The target is a cyclin domain-containing protein from Lichtheimiaceae.

Target sequence: MGTLQFRQSNLDALLTYAVSNVDSIIQCSPPKKHYQHMLLPSLQSFITTMYSRCHLTPTVLIIALIYLDRLKCKLPSQARGEFDTHYKLFLAAILLASKYIEDHNRLTKSICRAVAPLYGPRELAEMERSFLAIVSVSQIK

Starting minibinder, 80 residues: MLSEEELRAKLAKLGIKSNGNSKKFRLRREIRNKEEFIQFLKTFLANSDDEDNEEEKELIRRIIRKYEEELEEKKEELKQ

Modelled complex:
Amino acid sequence: MGTLQFRQSNLDALLTYAVSNVDSIIQCSPPKKHYQHMLLPSLQSFITTMYSRCHLTPTVLIIALIYLDRLKCKLPSQARGEFDTHYKLFLAAILLASKYIEDHNRLTKSICRAVAPLYGPRELAEMERSFLAIVSVSQIK
Amino acid sequence: MLSEEELRAKLAKLGIKSNGNSKKFRLRREIRNKEEFIQFLKTFLANSDDEDNEEEKELIRRIIRKYEEELEEKKEELKQ
Repeated sequence: MGTLQFRQSNLDALLTYAVSNVDSIIQCSPPKKHYQHMLLPSLQSFITTMYSRCHLTPTVLIIALIYLDRLKCKLPSQARGEFDTHYKLFLAAILLASKYIEDHNRLTKSICRAVAPLYGPRELAEMERSFLAIVSVSQIK
Repeated sequence: MLSEEELRAKLAKLGIKSNGNSKKFRLRREIRNKEEFIQFLKTFLANSDDEDNEEEKELIRRIIRKYEEELEEKKEELKQ
């Protein structure tokens, strides 16, 4: 049992926490049967794939969780989301976290490429702007 | 700072709708969430090995401290 197995187990715990954290933010409606133009993987698959494909780091993910916590503080008591709100919240959070951590948009570009079949650049920009407006109070530092 | 209408509009862009807003409910939810996140981060650090990035570990320690301060503030607010 080497150090690498321990780090991988710690990473697995972080990803599991992130999936559970995002899933618990808000109760979302199921997709309407007349809106079959969007195919979504499970939230777990989406988050783990984004982490791997975009080369996110534990720090980026933890910062994203902070942004998600800030948004949770602003939610009304009986808020409901749409079928893809969990995905939009996660995407907006990692976009903001990537910009907080990195100088020059490498992660932003990777995220945009990774979700292109599901969301276009204008949709991602709107998600990010809306999320930022909700949580823009105090930064982490 | 967002007005109530501006906040609702931004939430709607994310697909979020609501018909209620209890401050005491939100404060209790916030306290629970901060307690859970703090505990997770402490466990995450405890399971980190010595070879992990010390700069990232120090960032996480600062986040824990900041959250602990915010938690105490929110607990005091709830007592009112």

The structures and the effect of every edit are inferred from computational predictions rather than measured.

The first variant, G20N, is a predicted loss against the starting design. The binder's G20 sits in a loop and forms a backbone-to-backbone hydrogen bond with target S77. Asparagine keeps that bond, so the contacts do not explain the loss, though the loop may prefer glycine's flexibility. The starting design remains the current lead.

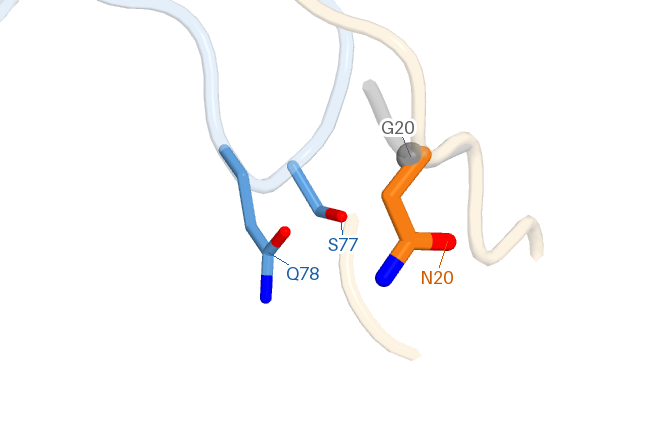
G20N is shown near target S77 and Q78, with the old side chain in gray, the new one in orange and the target's residues in blue. Dashes in these pictures mark polar contacts in a single prediction; some don't hold up in repeat predictions, and the text doesn't count them.

F40I, in helix 2, is predicted to be strongly deleterious and is dropped. In the current lead, F40 rests against target A13, L14 and Y17, while the variant cannot be placed reliably on the target. Isoleucine is also hydrophobic, but its shorter, branched side chain probably cannot cover this patch as the flat ring does.

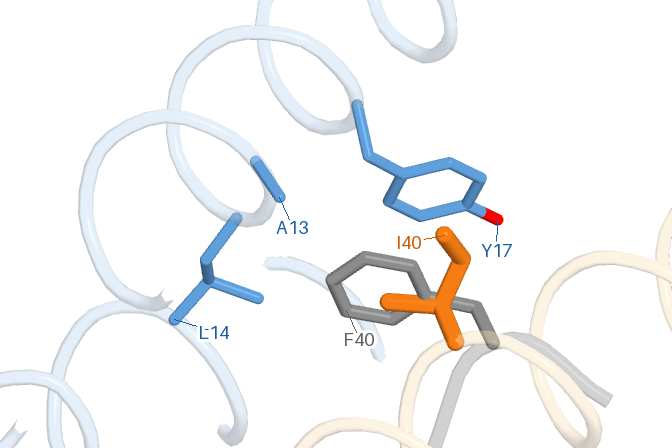
F40I is shown with target A13, L14 and Y17.

Together, K13E and F40Y give a large predicted loss, and neither is kept. The binder's K13, in helix 1, normally lies against target E126 and S130, but no dependable complex emerges for this variant. Glutamate may repel E126, and tyrosine's hydroxyl may fit poorly in the largely nonpolar site of F40. Either edit or both could be responsible.

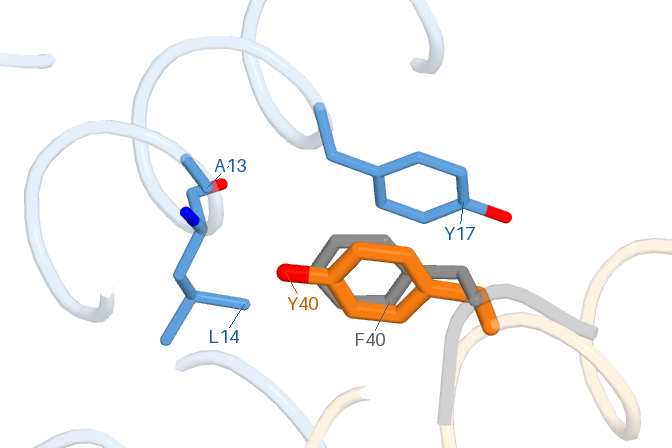
F40Y appears beside target A13, L14 and Y17.

With L41M, the design is expected to be a weaker binder, so leucine stays. L41 reaches from helix 2 to target I62, whereas methionine makes no lasting contact with the target. The branched leucine probably fits against I62 better than a longer, more flexible chain.

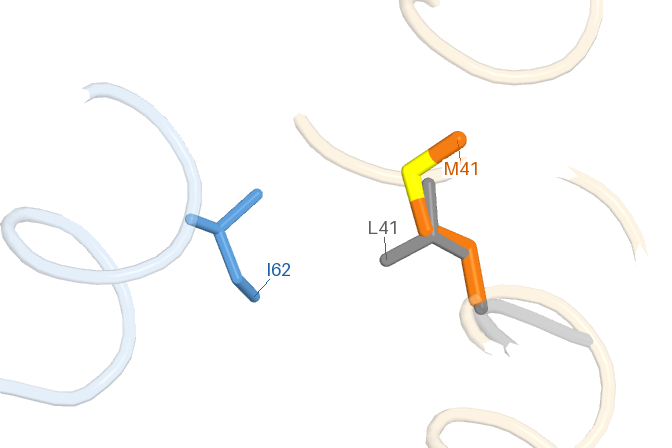
L41M is shown next to target I62.

K13R is predicted to be neutral, and the current lead is unchanged. Lysine touches target E126 and S130; arginine stays against E126 and forms a salt bridge with it, but leaves S130. The two changes may offset each other, and a new salt bridge need not improve a design.

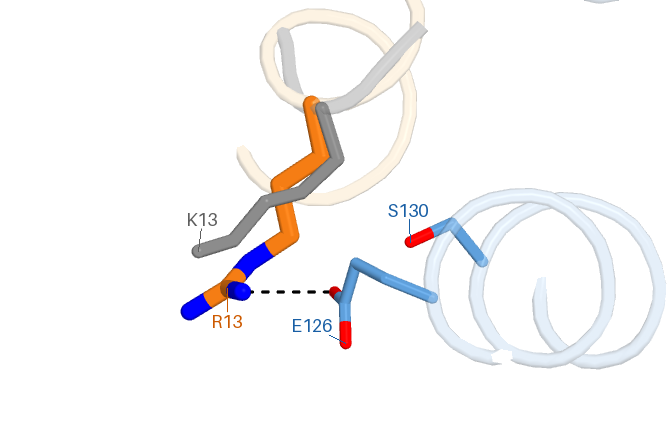
K13R is drawn with target E126 and S130.

The predicted effect of D49G is positive, and this variant becomes the current lead. D49, in the loop between helices 2 and 3, lies against target T3, while glycine only grazes target R7. Elsewhere, the binder's R29 gains a hydrogen bond to the backbone of target P76. Since glycine adds little contact itself, the benefit may come from a more flexible loop or the removal of a charge.

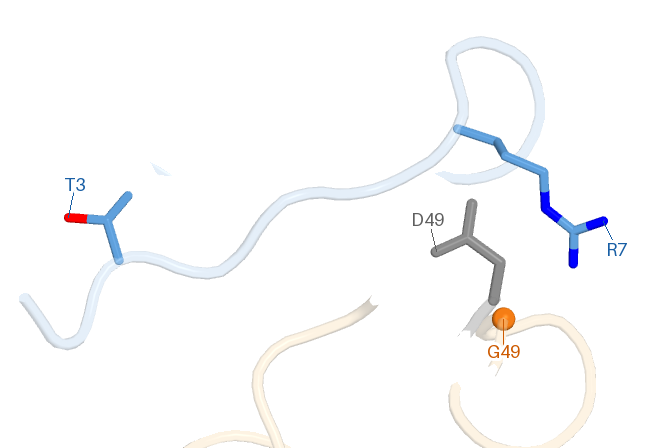
D49G is shown near target T3 and R7.

K17D brings a large predicted loss and is discarded. Both residues form the same backbone hydrogen bond with target R80, but farther along the binder's loop, G20, N21 and S22 lose their hydrogen bonds to target S77. A negative charge near target E82 may be unfavorable and shift the loop.

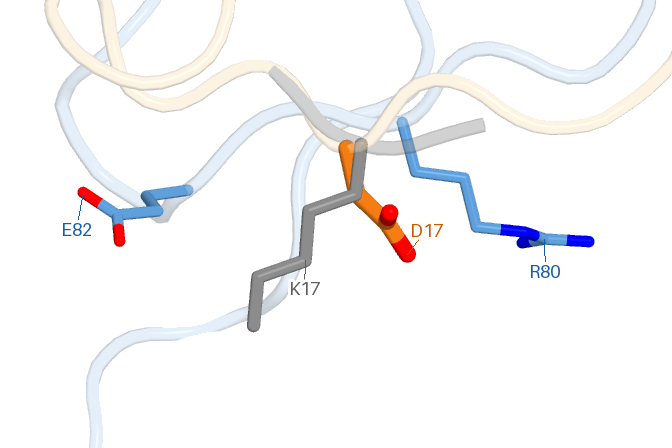
K17D appears with target R80 and E82.

L59F, in helix 3, is predicted to be beneficial and joins D49G in the current lead. Leucine scarcely reaches target T59, whereas phenylalanine settles against target T59, I63 and I140. The larger ring probably covers nonpolar surface that was underused. The binder's E70 also gains a salt bridge with target R70, although that arginine now lies close to the like-charged binder K34.

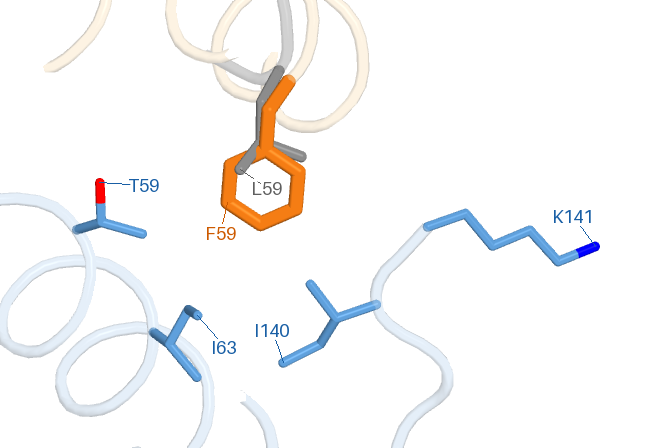
L59F is shown among target T59, I63, I140 and K141.

For F25E, the predicted effect is negative, and the current lead stands. F25, in helix 2, leans on target S77, and glutamate replaces this packing with a hydrogen bond. The binder's G15 gains a backbone hydrogen bond to target T85, but its N21 and S22 lose theirs to S77, and its R26 comes away from target P76. The ring may help seat this whole stretch against the target.

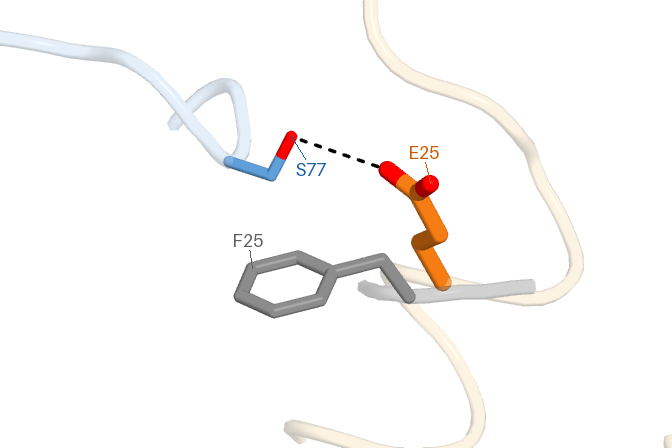
F25E is drawn beside target S77.

The Y67Q variant is expected to be a much weaker binder and is set aside. Y67, in helix 3, both lies against target D69 and hydrogen-bonds to it. With glutamine, the binder's placement becomes uncertain. Glutamine can also donate a hydrogen bond, which suggests that tyrosine's reach or rigid ring matters.

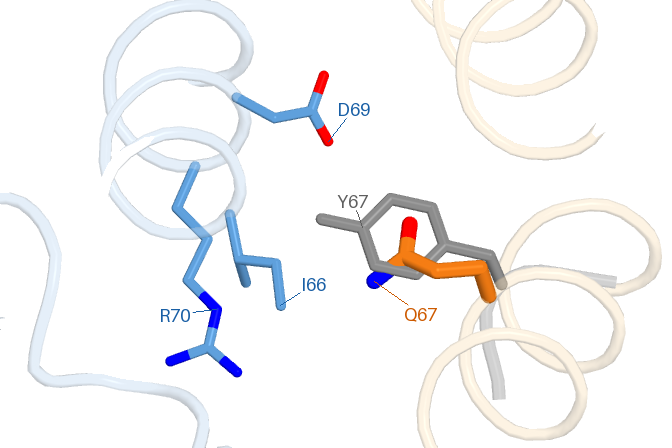
Y67Q is shown with target I66, D69 and R70.

A large predicted loss follows from R26Q, so arginine is retained. From helix 2, R26 hydrogen-bonds to the backbone of target C73 and L75 and stretches along P76 and S77. Glutamine keeps only the bond to L75. The binder's L11 also loses contact with P76, and its N21 and S22 lose their bonds to S77. Arginine's length and broad hydrogen-bonding head appear well suited to holding this target loop.

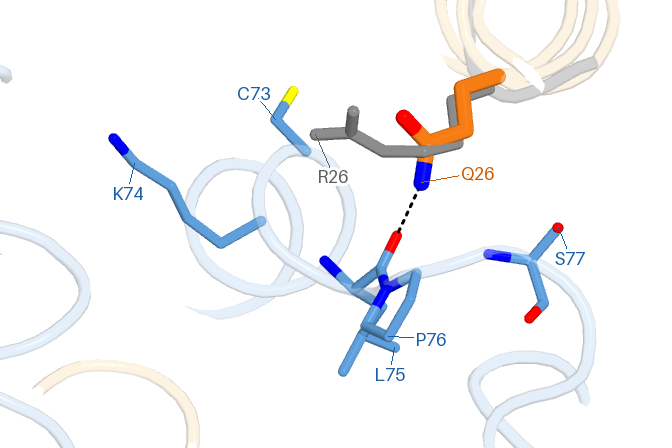
R26Q appears alongside target C73, K74, L75, P76 and S77.

N21M is predicted to be highly deleterious and is not carried forward. Methionine still touches target P76, but the backbone hydrogen bond from this loop position to target S77 disappears. The binder's S22 also loses its bond to S77, and its R26 no longer rests on P76 or S77. Asparagine may support a loop shape that lines up these contacts.

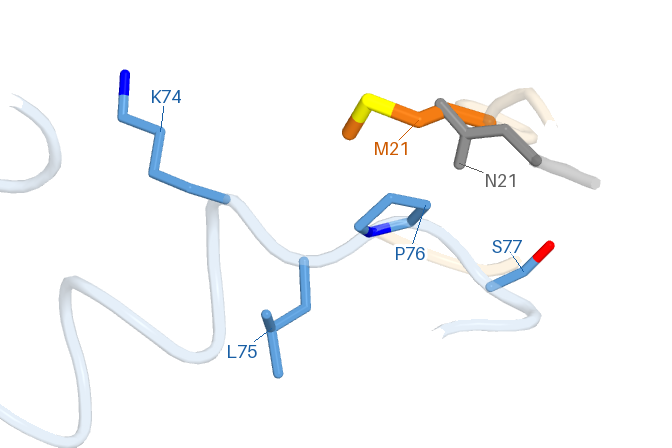
N21M is shown with target K74, L75, P76 and S77.

Combining L2R with L14V has a strongly negative predicted effect, and both are dropped. Near the binder's N terminus, L2 touches target A133, while arginine finds no consistent partner. In helix 1, the binder's L14 contacts target L89, M127 and F131 and makes a backbone hydrogen bond to T85; valine meets target S130 and I134 instead. Binder L7, L11 and K13 lose contact with target I134, P76 and E126, respectively. Helix 1 may have shifted, but the effects of the two edits cannot be separated.

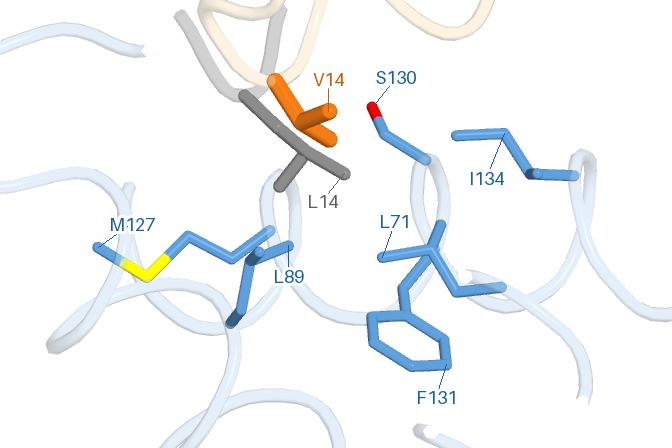
The binder's L14V is drawn among target L71, L89, M127, S130, F131 and I134.

L14H paired with K66T is a predicted loss, leaving the current lead in place. Histidine keeps target M127, touches E126 and hydrogen-bonds to S130, but gives up T85, L89 and F131. Binder I16 loses target L75, and binder N21 and S22 lose their bonds to target S77, although binder E56 and Y67 gain packing against target T59 and I66. Position 66, in helix 3, has no stable target contact before or after. The more polar histidine is therefore the likelier cause, though it is not tested alone.

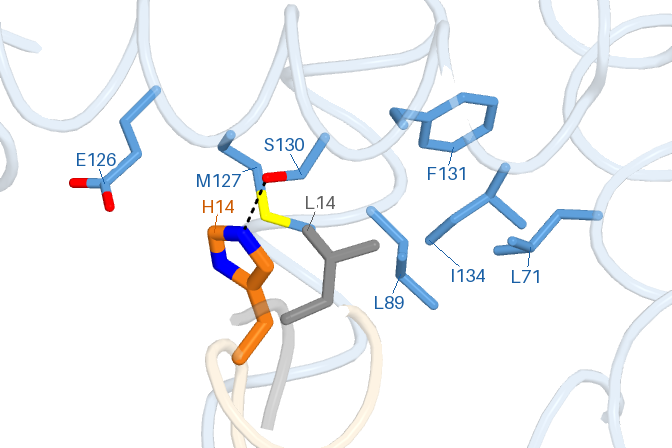
The binder's L14H is shown with target residues including L89, E126, M127, S130 and F131.

Y67G produces a large predicted loss and is rejected. Glycine removes the side chain that meets target D69, and no reliable binding arrangement is found. Glycine may also destabilize helix 3, but the similar outcome with helix-compatible glutamine points to the missing tyrosine as the shared cause.

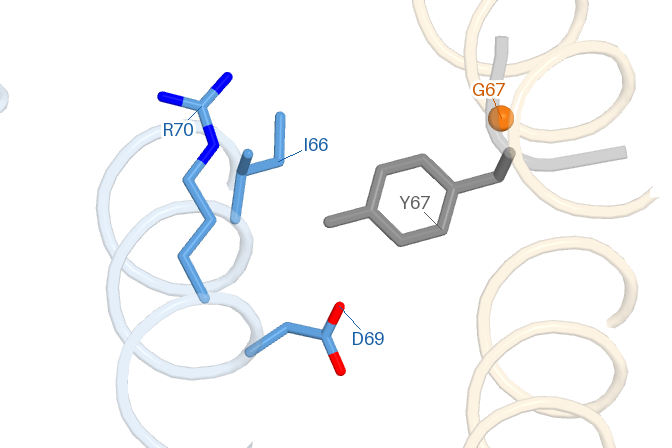
Y67G appears near target I66, D69 and R70.

K10Q and N33G together yield a predicted gain, and both enter the current lead. In helix 1, glutamine keeps lysine's contacts with target A133 and I134 and adds packing and a hydrogen bond at S130, whose hydroxyl suits an amide partner. In helix 2, N33 only brushes target D69 and K72, and glycine has no persistent contact. Binder R29 gains packing against target K72, while binder K13 loses target E126 and binder L14 loses target L89 and F131. The bond to S130 may contribute, but neither edit can be credited alone.

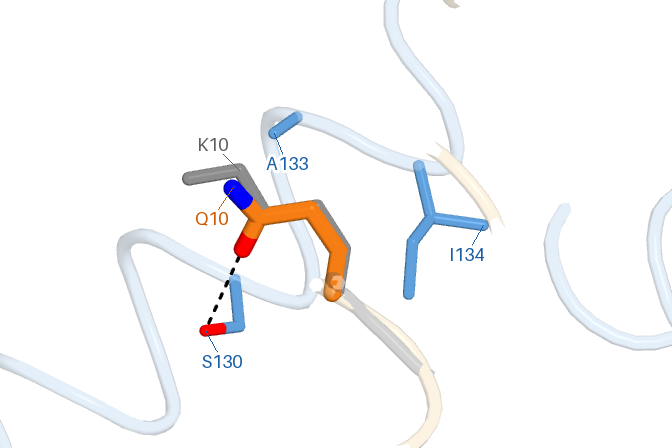
K10Q is shown with target S130, A133 and I134.

The best design overall carries K10Q, N33G, D49G and L59F, and is expected to be a much stronger binder than the starting design.

Final sequence: MLSEEELRAQLAKLGIKSNGNSKKFRLRREIRGKEEFIQFLKTFLANSGDEDNEEEKEFIRRIIRKYEEELEEKKEELKQ

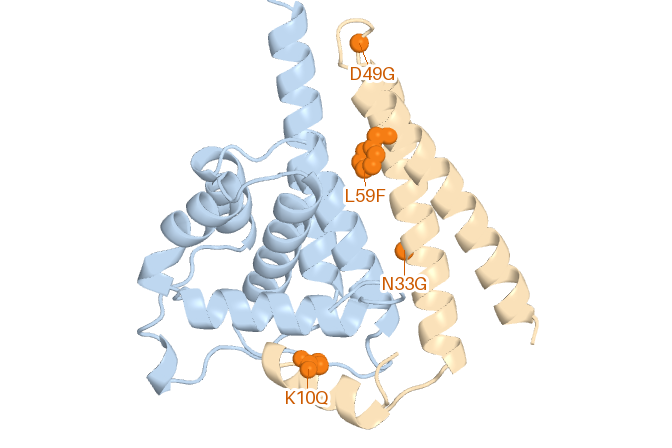
The whole final complex is shown with the target in pale blue, the binder in pale orange and the side chains that differ from the start as orange spheres.

The predictions favor a binder that covers the target's helices with well-fitted hydrophobic side chains. On binder helix 2, that means phenylalanine at 40 against target A13, L14 and Y17, and leucine at 41 against target I62, flanked by the untested F37 and F44. On helix 3, it means phenylalanine at 59 against target T59 and I63, and tyrosine at 67 against target D69. On helix 1, leucine at 14 near target M127 and glutamine at 10 near target S130 are favored, though only on the evidence of paired edits, as is glycine at 33 in helix 2.

Along the target's loop from L75 to E82, the predictions favor preserving backbone hydrogen bonds, especially those to S77. The preferred binder residues here are lysine at 17, glycine at 20, asparagine at 21, phenylalanine at 25 and arginine at 26. Elsewhere, binder position 49 does better with glycine than aspartate, and position 13 accepts lysine or arginine.

The predictions argue against acidic residues at binder positions 17 and 25, against removing the rings at 40 and 67, and against assuming that one hydrophobic side chain can stand in for another. They also disfavor edits that keep or add a local contact while loosening the binder's hold around target P76 and S77.